# Minibinder design against a Bacillaceae AraC family regulator

The binder covered a surface made mostly of β-strands, with a few adjoining loop residues, on an AraC family transcriptional regulator from Bacillaceae. The target sequence may represent a single domain of that protein.

Target sequence: MEKLSDYSILTGYSNRQVILNEYLDEDYLEERHGFHFQTVAVTDSILAFSRKGKSDFYIPIEKSAHFYVNDDFQNYYILRNGSKRLEIYFP

Starting minibinder, 64 residues: MTLEDIRTFDDAEELFRERFIEVGLSSEYASELASSTRAFFRPTGGSLEEYVSILNSFYEDLAQ

The binder's second helix lay against target Q17, I19, R32, F73, Y76, Y89 and P91. Its third helix shared part of that surface and extended along target H33 to H36. All structures and effects on binding were computed with a model, and none was measured.

## Step 1: Y29N

Y29N left computed binding about the same. In the binder's second helix, Y29 had hydrogen-bonded to target Q17, whereas the shorter asparagine found no stable partner. That bond therefore seemed dispensable, and the starting design remained the current lead.

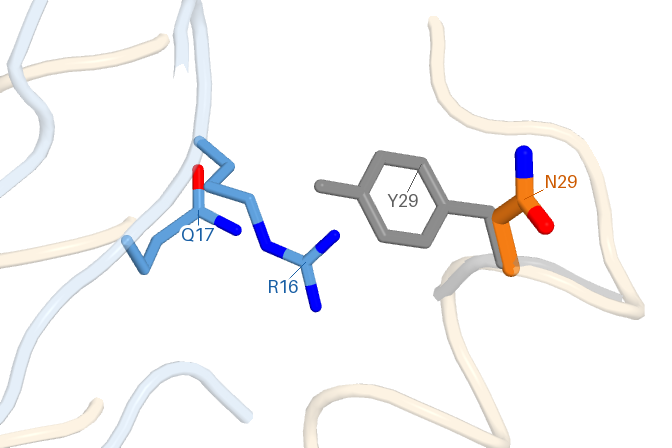
Y29N near target R16 and Q17, with the old side chain in gray, the new one in orange and target residues in blue. Throughout, dashed lines are the polar contacts of just the one model drawn; the text follows the consensus of the predictions, so the two can differ.

## Step 2: L33Y

L33Y was predicted to impair binding severely. Binder L33, in the second helix, had rested against target Q17 and P91, but the tyrosine variant could not be placed reliably. A large, rigid ring may not have fitted the leucine's space.

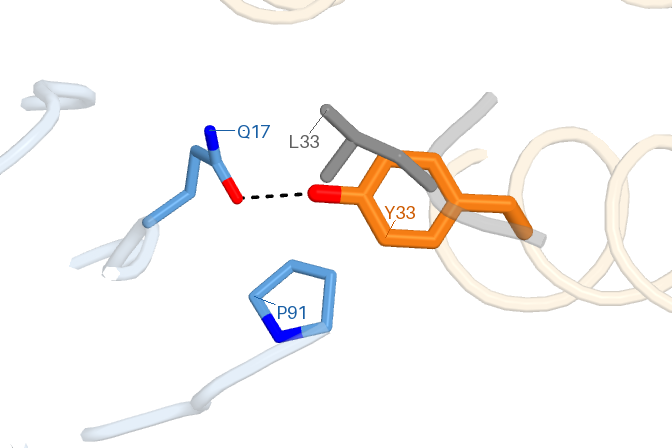
L33Y with target Q17 and P91.

## Step 3: L33K+F41R

With L33K+F41R, computed binding fell sharply. Both changes put a positive charge in place of a hydrophobic contact: binder L33 against target Q17 and P91, and binder F41 against target R32. Burying a lysine or bringing two arginines together could each be costly, but the variant's placement was uncertain and neither change was tested alone.

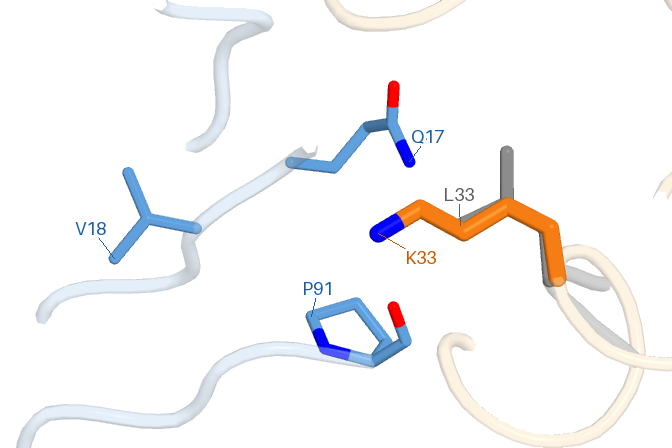
L33K near target Q17, V18 and P91, with the variant laid onto the earlier design's pose.

## Step 4: F40L

F40L ranked far worse than the current lead. From the second helix, F40 had spanned target I19, F73, Y76 and Y89. Leucine kept I19 and Y89 but lost F73 and Y76, suggesting that the site needed the breadth of the phenyl ring. A new contact between binder S36 and target Y89 did not compensate.

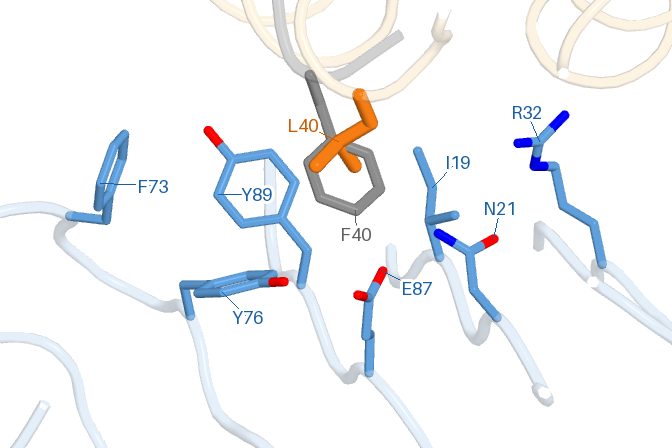
F40L among target residues including I19, F73, Y76 and Y89.

## Step 5: E50R

Reversing a charge with E50R was predicted to be highly damaging. In the third helix, E50 had formed a salt bridge with target R32. Arginine made no lasting contact and was probably repelled, while binder P43 also lost touch with target F73.

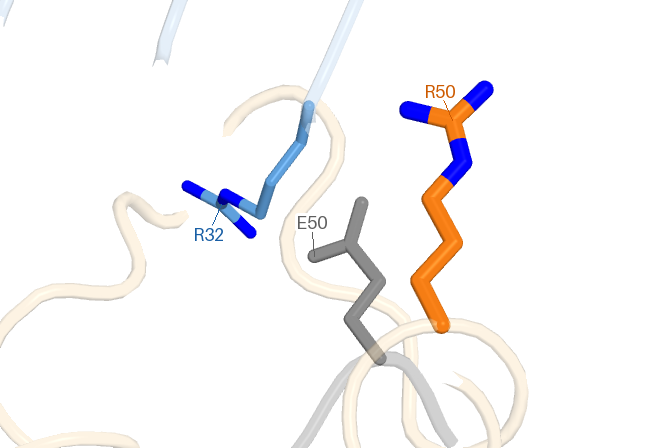
E50R beside target R32.

## Step 6: L33F+S36P

L33F+S36P was predicted to diminish binding greatly. Binder L33 and S36 had both touched target P91, and the model could not settle on a placement for the variant. Phenylalanine may have crowded the site, and proline may have distorted the second helix, but their effects could not be separated.

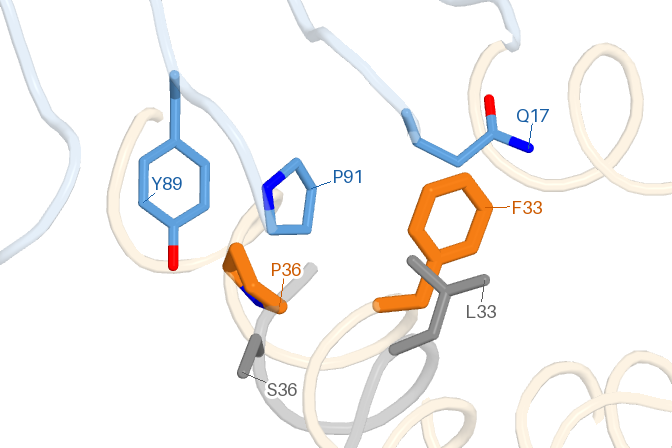
L33F+S36P near target Q17, Y89 and P91.

## Step 7: T44D

Computed binding went down steeply with T44D. In the second helix, T44 had only grazed target N21, Y23, R32 and E87. Aspartate held no persistent contact, and binder P43 came away from target F73. Repulsion from target E87 was possible, although the contacts did not explain so large a drop.

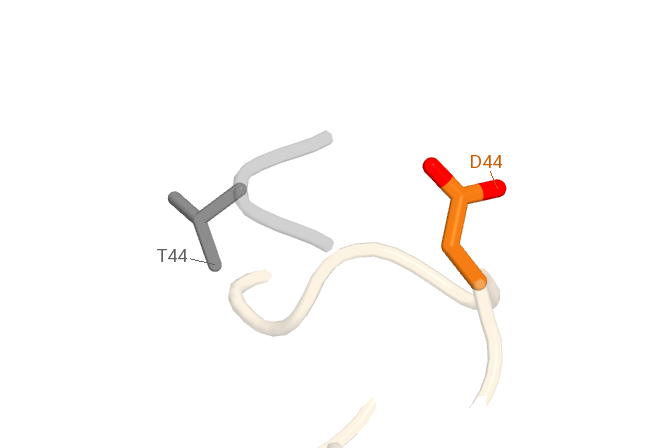
T44D, with the old binder laid onto the new pose and no target residue close enough to be drawn.

## Step 8: F40M+T44V

The pair F40M+T44V ranked much worse. Methionine retained target I19 and Y89 and made a backbone hydrogen bond to R32, but lost F73 and Y76. Valine reached target Y23 and L29.

Elsewhere, binder S36 shifted from target P91 to Y89, binder P43 left target F73, and binder I54 left target I19. The lost aromatic contacts echoed F40L, though neither change could be blamed alone.

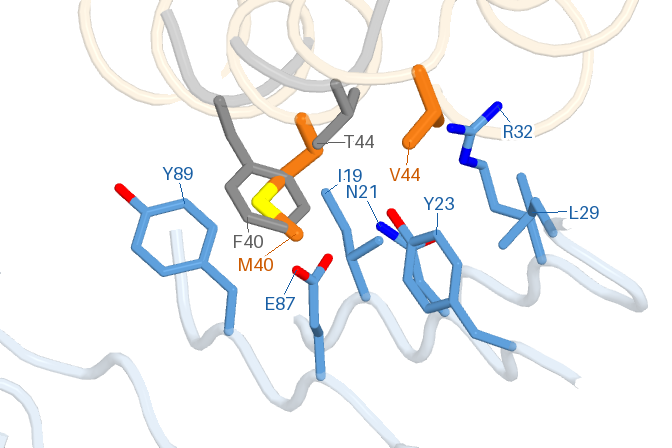
F40M+T44V among target residues including I19, Y23, L29, R32 and Y89.

## Step 9: S36A

S36A was predicted to improve binding, and the variant became the current lead. Alanine touched target P91 just as serine had, so no new contact explained the gain. A methyl group plausibly suited the nonpolar proline ring better than a hydroxyl did, and alanine also favors helix formation.

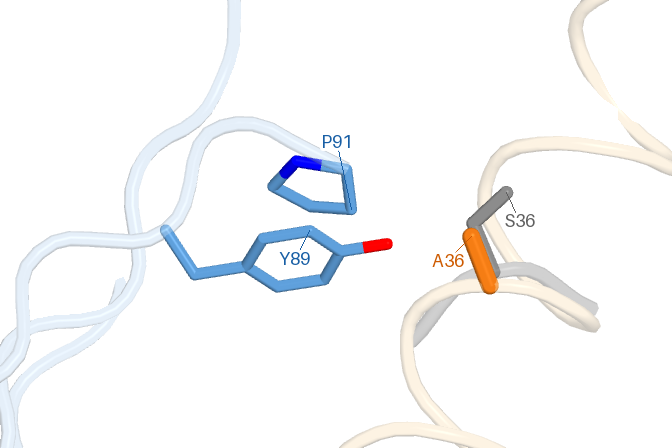
S36A beside target Y89 and P91.

## Step 10: F40R

F40R ranked far below the new lead. Arginine lay against target Y76 and Y89 but gave up I19 and F73. Binder P43 and I54 also lost target F73 and I19, respectively. A flexible, charged side chain appeared to be a poor substitute for phenylalanine on this largely hydrophobic patch.

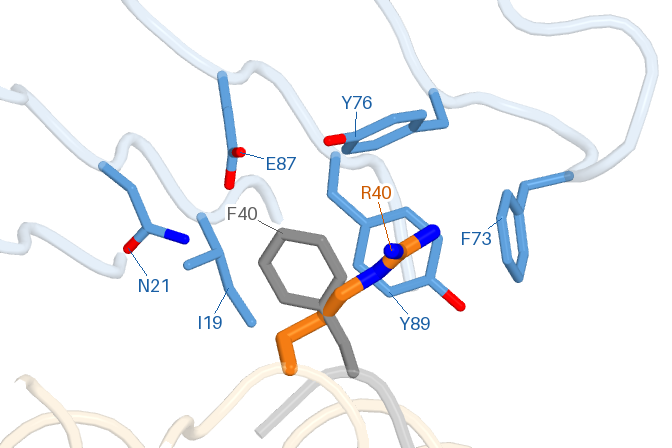
F40R near target residues including I19, F73, Y76 and Y89.

## Step 11: F40L

F40L, this time alongside A36, was predicted to impair binding heavily. As in step 4, leucine held target I19 and Y89 without reaching F73 or Y76. Hydrophobic character alone did not seem sufficient in either background.

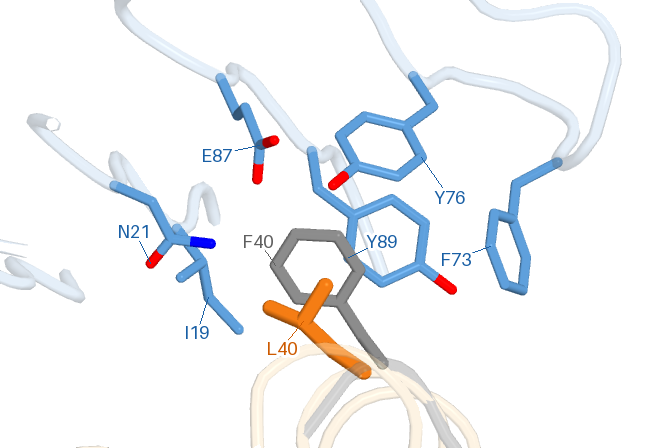
F40L with target I19, N21, F73, Y76, E87 and Y89.

## Step 12: F40H+L62F

For F40H+L62F, computed binding dropped a long way. Histidine put a smaller, more polar ring where F40 had met target I19 and the aromatic cluster. Phenylalanine enlarged binder L62, which had leaned on target H36 from the third helix. No dependable bound arrangement emerged, and the loss could not be assigned to either change.

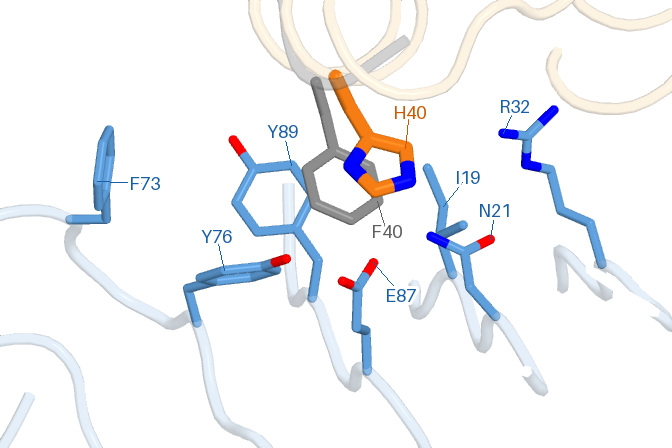
F40H near target residues including I19, F73, Y76 and Y89.

## Step 13: F40V

The model predicted F40V to be very damaging. Valine kept only target I19 and Y89, and the contacts of binder P43 with target F73 and binder I54 with target I19 disappeared. The short, branched side chain probably left the site underfilled and loosened the surrounding interface.

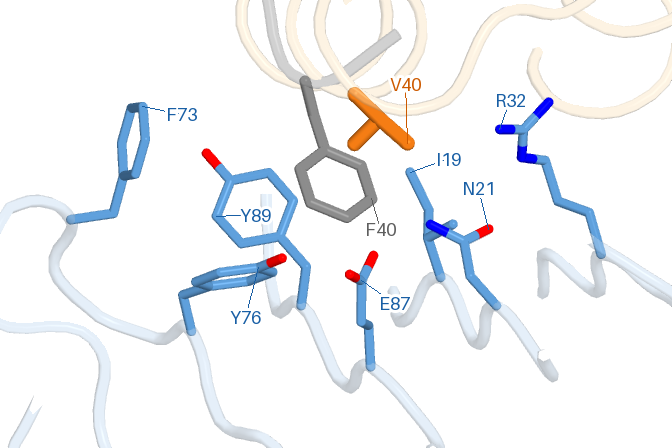
F40V among target residues including I19, F73, Y76 and Y89.

## Step 14: E18K+Y29R

E18K+Y29R was predicted to boost binding, and both changes joined S36A in the current lead. Binder position 18, in the first helix, had no consistent target contact before or after.

Y29 had also lacked a stable partner in the previous lead. Arginine there hydrogen-bonded to target Q17 and the backbone of P91, despite the nearby positive charge of target R16. These bonds offered a plausible explanation, but a contribution from E18K could not be excluded.

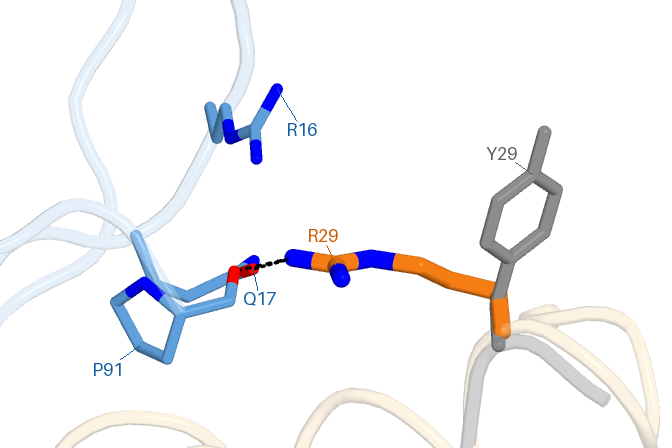
Y29R with target R16, Q17 and P91.

## Step 15: E50Y

E50Y ranked worse, so the glutamate stayed. Tyrosine lay against target R32 and hydrogen-bonded to N21, but the salt bridge was gone. The penalty was milder than that of E50R on the earlier lead, consistent with R32 preferring a negative partner to a neutral one, and a neutral one to a positive one.

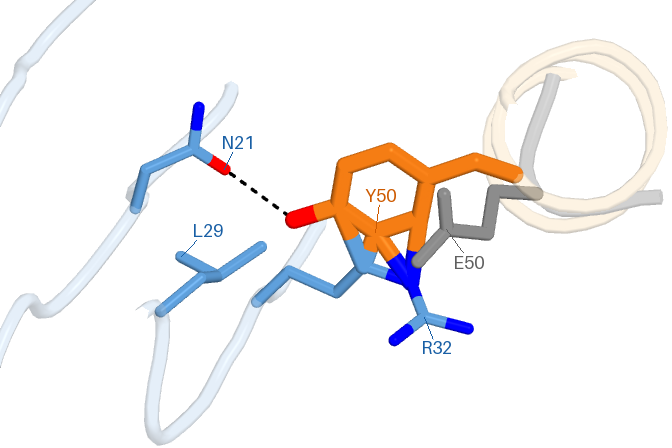
E50Y near target N21, L29 and R32.

## Step 16: P43H

Computed binding went up with P43H, and the change was kept. P43, in the second helix, had no firm target contact in the current lead, whereas histidine nestled against target F73 and Y76. Its ring probably extended the aromatic packing around binder F40, and removing proline may also have helped the helix.

Binder A36 gained a backbone hydrogen bond to target Y89, and binder D61 gained contact with target F35. Meanwhile, binder T37 lost target I19 and binder I54 lost target G34.

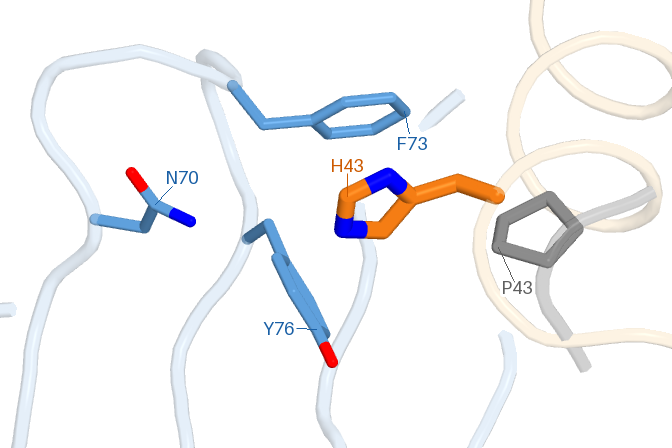
P43H beside target N70, F73 and Y76.

## The final design

The best design overall carried E18K+Y29R+S36A+P43H. It ranked far better than the starting design, and its interface was predicted with confidence.

Final sequence: MTLEDIRTFDDAEELFRKRFIEVGLSSERASELASATRAFFRHTGGSLEEYVSILNSFYEDLAQ

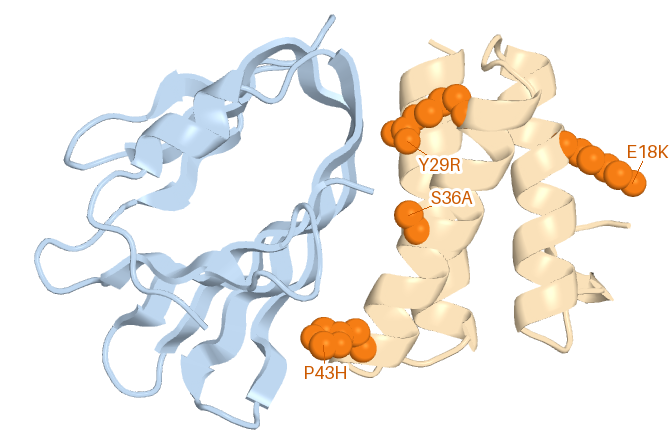
The whole final complex, with the target in pale blue, the binder in pale orange and side chains that differ from the start as orange spheres.

## What this target wants from a binder

The predictions favored phenylalanine at binder position 40, spanning target I19, F73, Y76 and Y89, with histidine at 43 extending the aromatic contact. Near target P91, they favored leucine at 33 and a small, nonpolar alanine at 36. Glutamate at 50 was the preferred partner for target R32. Arginine at 29 offered hydrogen bonds to target Q17 and P91, although it was tested only together with E18K.

The modelled interface also relied on positions that were never varied. Binder I54 and F58 supplied hydrophobic contacts around target I19, S57 and D61 hydrogen-bonded to the backbone of target G34 and H36, and D61 formed a salt bridge with target K54.

The predictions argued against smaller or charged replacements for binder F40, tyrosine at 33, aspartate at 44, and loss or reversal of the negative charge at 50. Lysine or phenylalanine at 33, proline at 36, arginine at 41, valine at 44 and phenylalanine at 62 appeared only in poorly ranked pairs, so their individual effects remained uncertain.